# Mutations in a helical minibinder against a DUF2487 family protein

This site on a DUF2487 family protein from Ignavibacteriota mixes exposed strand backbone, charged side chains and hydrophobic surface. A binder must cover the nonpolar parts while compensating polar groups for the water it displaces.

Target sequence: MFEYPQTPLWKKLGIKEESVLMLVNPPENFIIDLGELPVGVSIQDNNAEFYDIAILFVENLDQLYEQFPSLTALIKPKNRLWVAWYKQSANIPTDVKFEKVQPLGLAEGLTDNKICALNNIWTALQFVIPVAKRKNYR

Starting 65-residue minibinder: MLTEEEREILYKFYENELDKLQDKSYDRYQKTGSPEDYAKWKYAMSLLIDMYANFDEFLEVIKSQ

A model of the two together, with the target as the first chain:
């Protein structure tokens, strides 16, 4: 009765067939949490110059400030840029919280589109180029 | 006072329902562009933010309403 169908994590993240997925600082075994990926998905690290979906995992603000700018520099109209940090309930020391993450994306002209849990430890906020601005990227 | 099992059931329930609400309200706002739909979308998102930040506090607020 209280058990509801769950959307697979890869689908919540916006991963589709042929997606280029960039993982920066991923926790060990994160691929297992994604489940069975759609056909043609490729996984890259932050040395790639393109992504459809990127996930930046940060344990502290130093990592966030150091690595976030390079990912926003690459973002294109249909891309999804996730920033992941430790949930409060995970009881892992961190100085990263929503109030630190959101302003960085907004300062780059992005909008915070969705928030979701990645697993028991990580929550993530999705940034996208606002729909109104996408027309100007042609 | 909630048992650990009851708390976990409520956590999963609220997470699932609010995630669905966030997705639905986002999709509606993308179609309409209306200020009302924008506000509904951002409110759904704020509830998830509060839940992930502190579930016990989230529950206390819900109980007081």
């Amino acid at each position: 009765m209280f058990e509801y169908p769950q959307t697979p994590l890869w689908k919540k993240l916006g991963i589709k067939e042929e997606s280029v997925l960039m993982l920066v600082n991923p926790p060990e075994n994160f691929i297992i949490d994604l489940g069975e990926l759609p056909v043609g998905v490729s996984i890259q690290d932050n040395n790639a110059e393109f992504y459809d979906i990127a996930i930046l995992f940060v344990e502290n603000l130093d990592q966030l400030y150091e690595q976030f700018p390079s990912l926003t520099a690459l973002i294109k109209p249909k891309n999804r840029l996730w920033v992941a940090w430790y949930k409060q309930s995970a009881n892992i020391p961190t100085d990263v919280k929503f109030e630190k993450v959101q302003p960085l994306g907004l300062a780059e002209g992005l909008t915070d589109n969705k928030i979701c849990a990645l697993n028991n430890i990580w929550t993530a906020l999705q940034f996208v180029i606002p729909v109104a601005k996408r027309k100007n990227y042609r | 006072m909630l048992t650990e099992e009851e708390r976990e059931i409520l956590y999963k329930f609220y997470e699932n329902e609010l995630d669905k609400l966030q997705d639905k309200s986002y999709d509606r706002y993308q179609k309409t562009g209306s200020p009302e739909d924008y506000a509904k979308w951002k409110y759904a998102m704020s509830l998830l933010i509060d839940m992930y930040a502190n579930f016990d506090e989230f529950l206390e607020v819900i109980k007081s309403q």

All structures and binding outcomes here are computed predictions, not measurements. Each trial mutates the baseline, the best binder so far, which changes only where stated.

## Trial 1: p.Ala53Asp

Ala53, in binder helix 2, grazes target Gln88. In silico, the variant's affinity improves, and it becomes the baseline. Asp53 packs against that glutamine, and binder Asp19 gains a salt bridge to target Lys114. Either contact may help in this background.

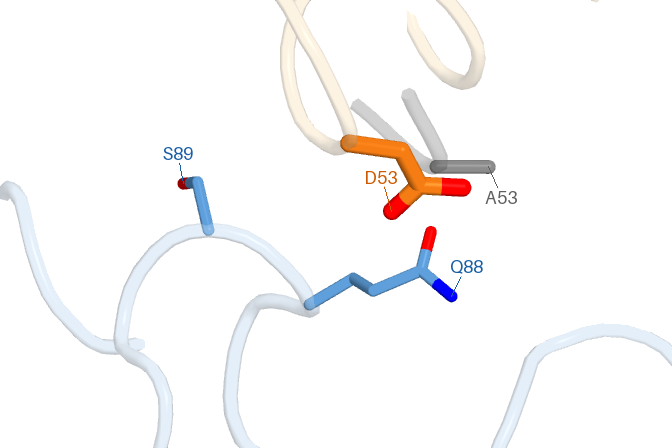
The p.Ala53Asp site appears with target Gln88 and Ser89 (old side chain gray, new orange, target blue). Each close-up shows one of several predicted models, with close polar atoms joined by dashes; the description keeps to bonds found in a majority of the models.

## Trial 2: p.Lys12Ala + p.Met45Lys

Binder Lys12 (helix 1) brushes target Gln6; Met45 (helix 2) contacts target Phe98, Asn113 through Ile115, and Leu125. The mutations boost predicted affinity and join the baseline. Ala12 stays peripheral, while Lys45 takes over binder Lys42's salt bridge and backbone hydrogen bond to target Asp112. Neither mutation's contribution is isolated.

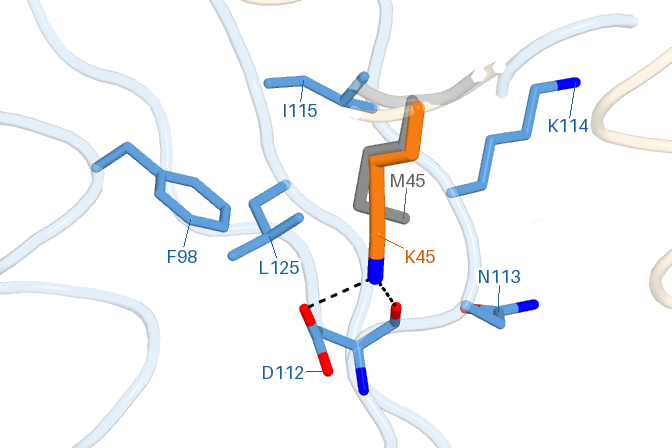
Target Phe98, Asp112 and Ile115 accompany p.Met45Lys.

## Trial 3: p.Glu15Asp + p.Lys45Phe

Binder Glu15 (helix 1) skims target Lys12 and Ala117; Lys45 pairs with target Asp112. With both mutations, modelled binding is flat against the baseline. Asp15 forms a salt bridge to target Lys12, and Phe45 covers target Phe98, Ile115 and Leu125. Hydrophobic packing may offset the lost charge pair.

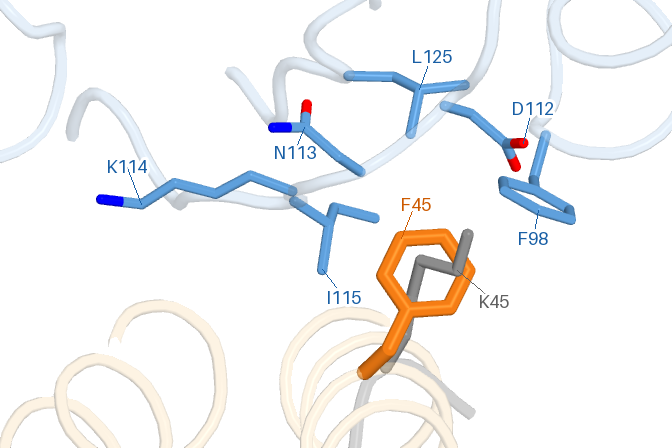
Target Phe98, Asp112 and Leu125 appear with p.Lys45Phe.

## Trial 4: p.Asp19Ser + p.Asp53Ala

Binder Asp19 (helix 1) pairs with target Lys114; Asp53 rests against target Gln88. Introducing these mutations is expected to lower binding. Ser19 has no lasting contact and Ala53 scarcely reaches the glutamine, so either loss could contribute.

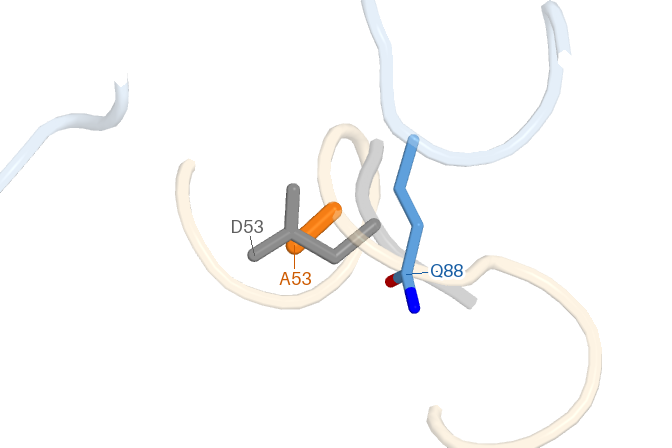
Target Gln88 is shown with p.Asp53Ala.

## Trial 5: p.Glu17Ile + p.Tyr26Phe

In binder helix 1, Glu17 hydrogen-bonds to target Tyr4 and Tyr26 lies against target Asn113. The predicted effect is to reduce binding sharply. Phe26 keeps its packing, but Ile17 disengages. The lost hydrogen bond is a plausible cause, though not isolated.

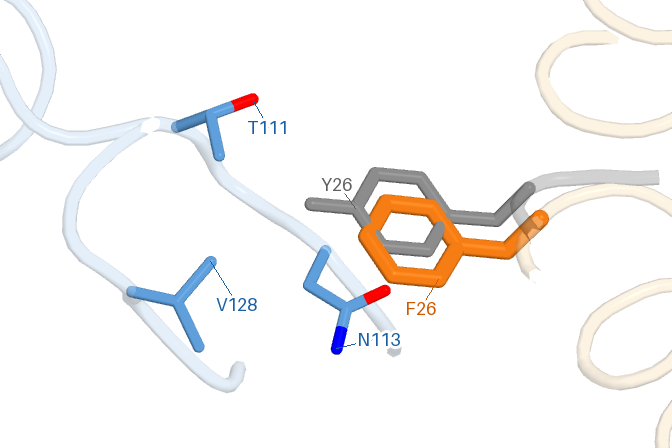
Target Thr111, Asn113 and Val128 accompany p.Tyr26Phe.

## Trial 6: p.Glu17Tyr + p.Gln22Leu

Binder Glu17 hydrogen-bonds to target Tyr4, and Gln22 (helix 1) to the backbone of target Ile115. The modelled interface after these mutations is plausibly far less stable. Tyr17 finds no steady partner, and Leu22 touches target Lys114 but cannot hydrogen-bond through its side chain. Losing both polar anchors probably matters.

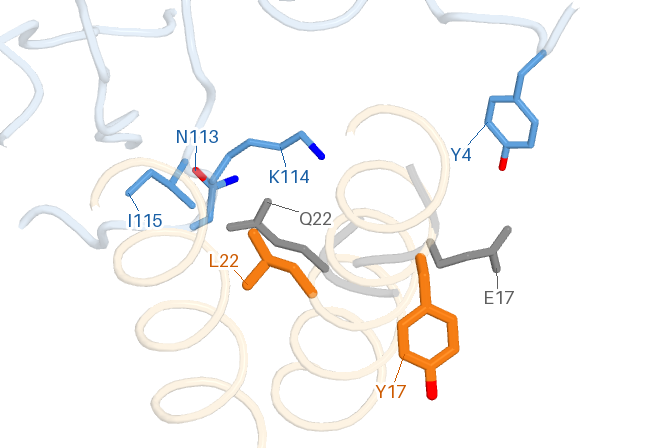
Target Tyr4, Lys114 and Ile115 appear with p.Glu17Tyr + p.Gln22Leu.

## Trial 7: p.Asn16Lys + p.Gln22Tyr

Binder Asn16 (helix 1) hydrogen-bonds to target Tyr4, while Gln22 holds the backbone of target Ile115. In silico, affinity declines steeply from the baseline. No reliable bound arrangement emerges, so contacts cannot explain the decline.

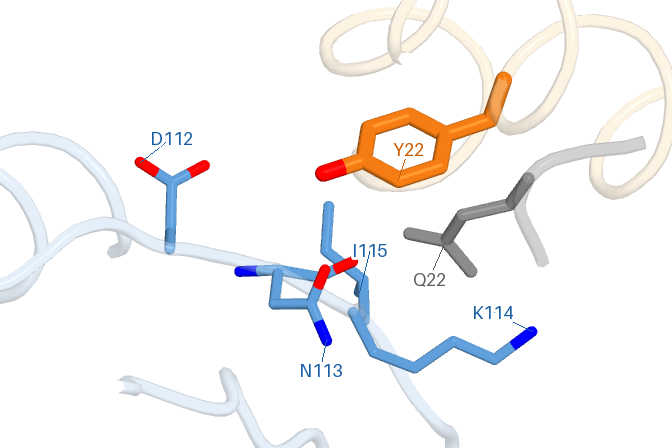
Target Asp112 through Ile115 are shown with p.Gln22Tyr.

## Trial 8: p.Asn16Gln + p.Lys42Tyr + p.Asp53Tyr

Binder Asn16 bonds to target Tyr4, Lys42 (helix 2) grazes target Asp112, and Asp53 contacts target Gln88. The mutations compromise predicted affinity. Gln16 and Tyr53 hydrogen-bond to target Thr7 and Gln88 respectively, while Tyr42 is unengaged. Binder Tyr52 loses contacts with target Lys87 and Ser89, perhaps outweighing those gains.

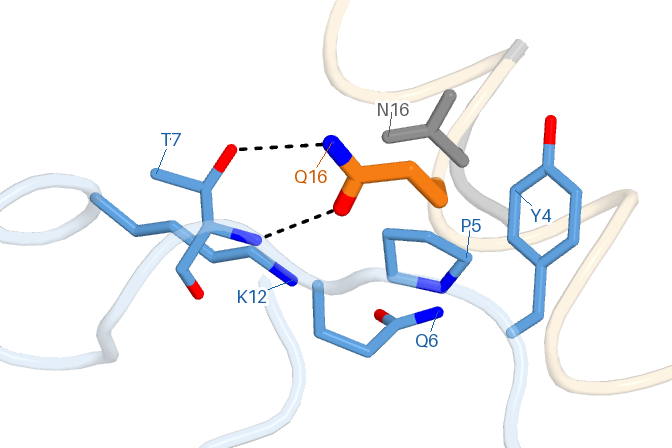
Target Tyr4, Gln6 and Thr7 accompany p.Asn16Gln.

## Trial 9: p.Asp23Thr + p.Tyr26Phe

Binder Asp23 (helix 1) forms a salt bridge with target Lys114; Tyr26 contacts target Asn113. With both mutations, computed binding is down against the baseline. Phe26 adds packing against target Thr111 and Val128, but neutral Thr23 forfeits the salt bridge. The missing charge or the missing tyrosine hydroxyl could be responsible.

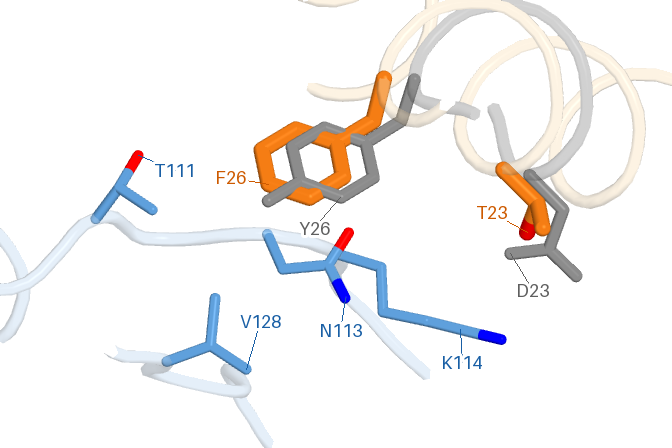
Target Thr111, Asn113 and Lys114 appear with p.Asp23Thr + p.Tyr26Phe.

## Trial 10: p.Asn16Met + p.Asp53Gln

Binder Asn16 bonds to target Tyr4, and Asp53 sits against target Gln88. Introducing this pair is expected to lower binding greatly. Met16 keeps only the packing, and Gln53 makes glancing contacts. These modest changes leave the size of the drop unexplained.

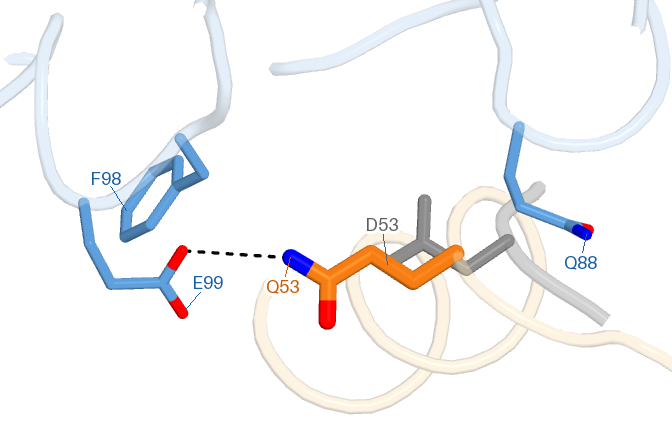
Target Gln88, Phe98 and Glu99 accompany p.Asp53Gln.

## Trial 11: p.Gln22Asp + p.Ile49Met

Binder Gln22 bonds to the target strand; Ile49 (helix 2) covers target Phe98 and Ile115. The variant's predicted effect is to reduce binding severely. Met49 retains both partners, but the shorter Asp22 loses its backbone hydrogen bond, as does binder Trp41. A weakened grip on the strand seems likely.

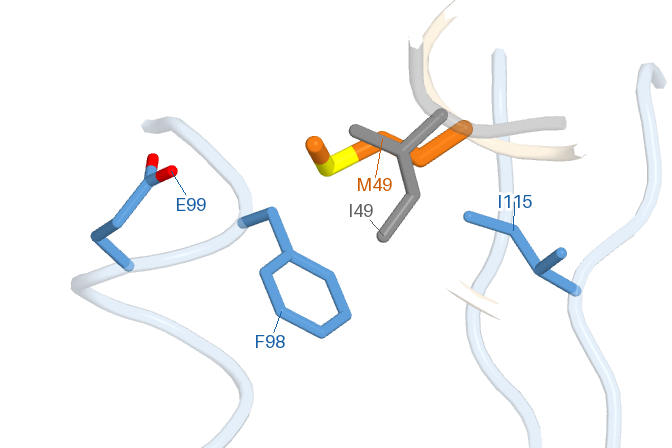
Target Phe98, Glu99 and Ile115 appear with p.Ile49Met.

## Trial 12: p.Glu15Asp + p.Tyr26Trp

Binder Glu15 hardly reaches target Lys12, and Tyr26 leans on target Asn113. The modelled interface after these mutations is plausibly more stable, and both enter the baseline. Asp15 pairs with the lysine, Trp26 spans target Thr111 and Asn113, and binder Asn16 gains hydrogen bonds to target Thr7. The salt bridge and broader ring may both contribute.

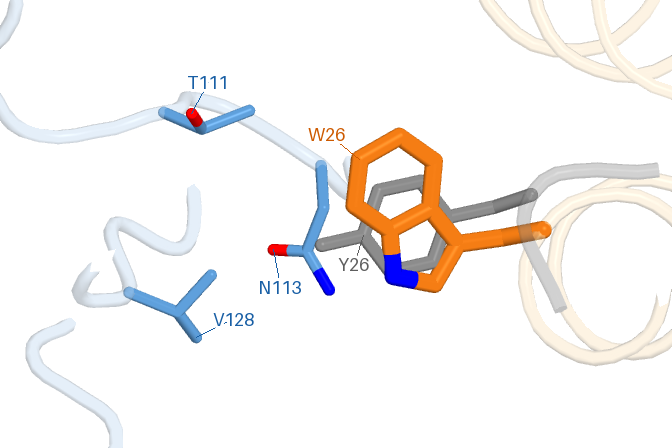
Target Thr111, Asn113 and Val128 are shown with p.Tyr26Trp.

## Trial 13: p.Phe13Leu + p.Tyr52Trp + p.Asp53Tyr

Binder Phe13 (helix 1) contacts target Tyr4, and Asp53 target Gln88. Tyr52 (helix 2) packs along the strand, hydrogen-bonding to the backbone of target Ala117. In silico, affinity declines sharply. All three replacements keep their packing, but Trp52 lacks that bond, and binder Ile49 leaves target Phe98. The bulkier indole may fit poorly.

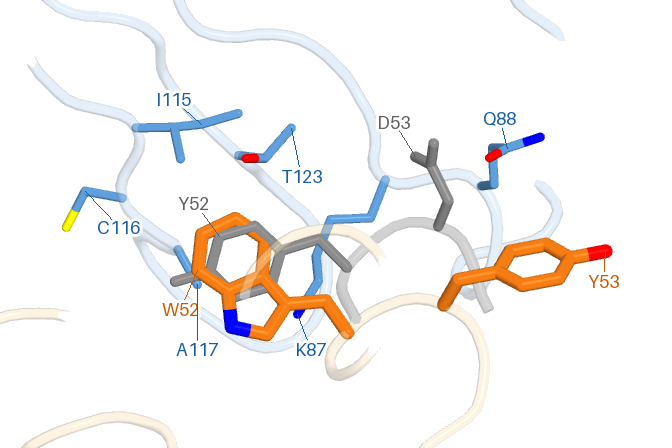
Target Lys87, Gln88 and Ala117 accompany p.Tyr52Trp + p.Asp53Tyr.

## Trial 14: p.Phe13Tyr + p.Ile49His + p.Asp50Leu

Binder Phe13 touches target Tyr4, Ile49 covers target Phe98 and Ile115, and Asp50 (helix 2) has no steady target partner. The mutations boost predicted affinity and join the baseline. Tyr13 and His49 keep the same partners and Leu50 remains unengaged, so contacts do not explain the gain. Leucine's greater helix propensity might contribute.

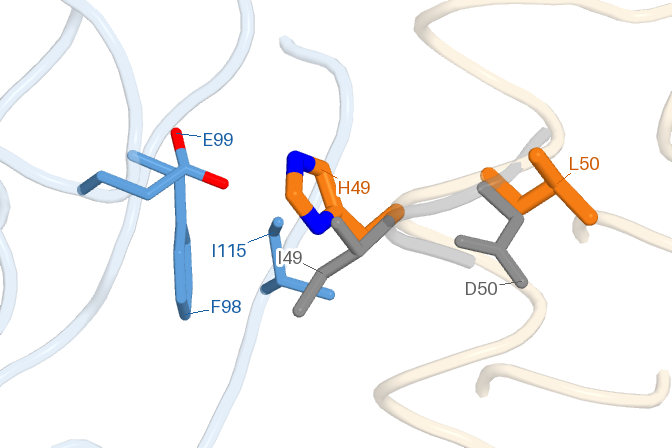
Target Phe98, Glu99 and Ile115 appear with p.Ile49His + p.Asp50Leu.

## Trial 15: p.Lys45Phe + p.Asp53Arg

Binder Lys45 pairs with target Asp112; Asp53 now hydrogen-bonds to the backbone of target Gln88. With both mutations, predicted binding is flat against the baseline. Arg53 retains only packing, while Phe45 spreads across target Phe98, Ile115 and Leu125. Nonpolar burial may compensate for the lost polar bonds.

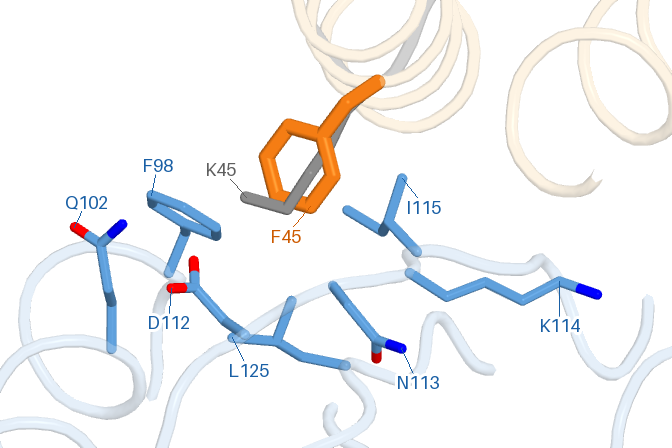
Target Phe98, Asp112 and Leu125 accompany p.Lys45Phe.

## Trial 16: p.Asp15Asn + p.Glu17Asp + p.Leu48Phe

Binder Asp15 pairs with target Lys12, Glu17 bonds to target Tyr4, and Leu48 (helix 2) contacts target Ile115. Introducing these mutations is expected to lower binding drastically. The complex cannot be modelled with confidence, leaving lost charge, shorter reach and added bulk as unresolved explanations.

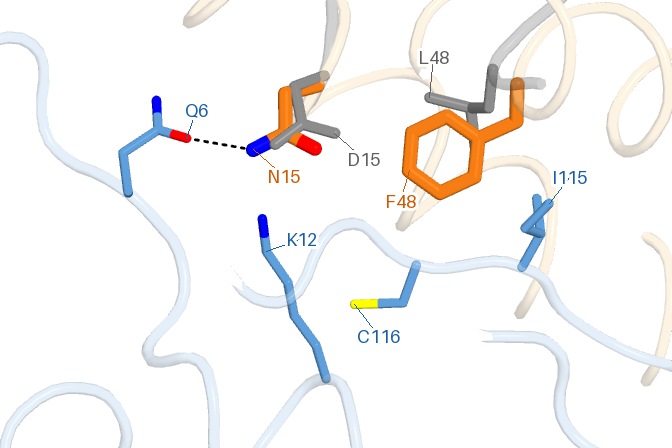
Target Lys12 and Ile115 appear with p.Asp15Asn + p.Leu48Phe.

## Trial 17: p.Asp15Leu + p.Asp19Leu + p.Tyr52Phe

Binder Asp15 and Asp19 pair with target Lys12 and Lys114 respectively; Tyr52 bonds to the backbone of target Ala117. The computed effect is to reduce binding greatly. The leucines abolish both salt bridges, and Phe52 keeps strand packing without that hydrogen bond. Together, these polar losses probably explain the fall.

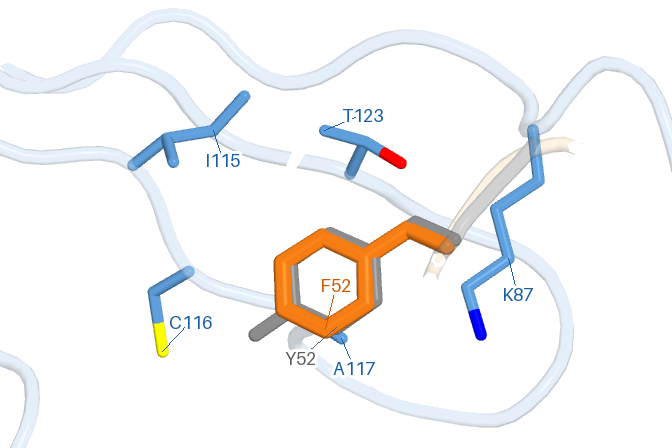
Target Ile115, Cys116 and Ala117 accompany p.Tyr52Phe.

## Trial 18: p.Asn16Gly + p.His49Leu

Binder Asn16 hydrogen-bonds to target Tyr4 and Thr7; His49 covers target Phe98 and Ile115. The mutations spare predicted affinity. Leu49 preserves the packing while Gly16 loses contact, suggesting that the asparagine's bonds are dispensable here or that leucine compensates.

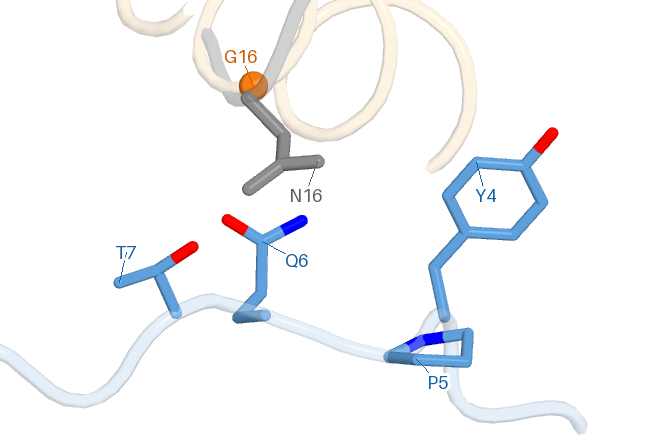
Target Tyr4 through Thr7 are shown with p.Asn16Gly.

## Trial 19: p.Asn16Tyr + p.Lys45Phe + p.Asp53Ala

Binder Asn16 bonds to the target's N-terminal loop, Lys45 to target Asp112, and Asp53 to target Gln88. The modelled interface after these mutations is plausibly as stable as before. Tyr16 lies along target Tyr4 through Gln6, Phe45 covers the hydrophobic patch, and Ala53 nearly loses contact. Aromatic packing may balance the polar losses.

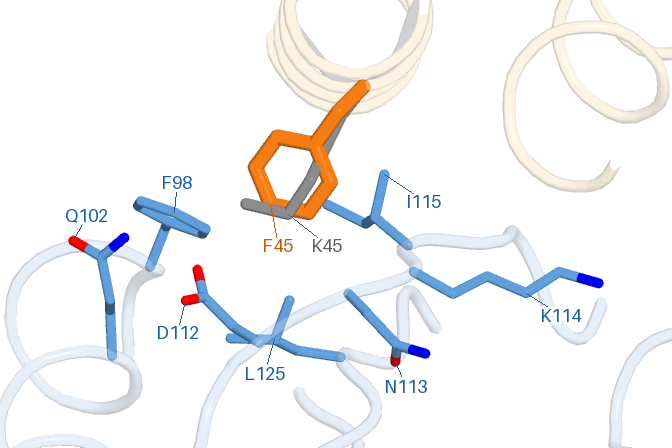
Target Phe98, Ile115 and Leu125 appear with p.Lys45Phe.

## Combined mutations

The best design comes from trial 14 and carries p.Lys12Ala + p.Phe13Tyr + p.Glu15Asp + p.Tyr26Trp + p.Met45Lys + p.Ile49His + p.Asp50Leu + p.Ala53Asp. It is predicted to bind far better than the start, through a confidently modelled interface.

Final sequence: MLTEEEREILYAYYDNELDKLQDKSWDRYQKTGSPEDYAKWKYAKSLLHLMYDNFDEFLEVIKSQ

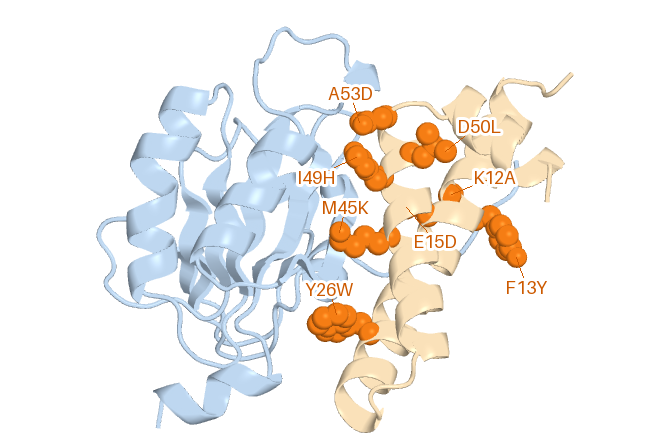
The final complex shows the target in pale blue and the binder in pale orange, with mutated side chains as orange spheres.

## What the target wants

The predictions favor a binder that hydrogen-bonds to the target's strand backbone, with Gln22, Trp41 and Tyr52 reaching target Ile115, Asn113 and Ala117 respectively. They also favor an acidic helix 1: Asp15, Asp19 and Asp23 engage target Lys12 and Lys114, and Glu17 bonds to target Tyr4.

Preferred packing comes from aromatic residues at binder positions 13 and 26, leucine at 48, and histidine or leucine at 49. Binder position 45 accepts either a salt-bridging lysine or a packing phenylalanine. Aspartate helps at 53 but is replaceable alongside Phe45, and tolerance at 16 varies with the accompanying mutations.

The predictions argue against replacing binder Glu17, Gln22 or Tyr52, or neutralizing the acids facing the target's lysines. Every such variant fares worse, although each carries other mutations, so individual blame remains an inference.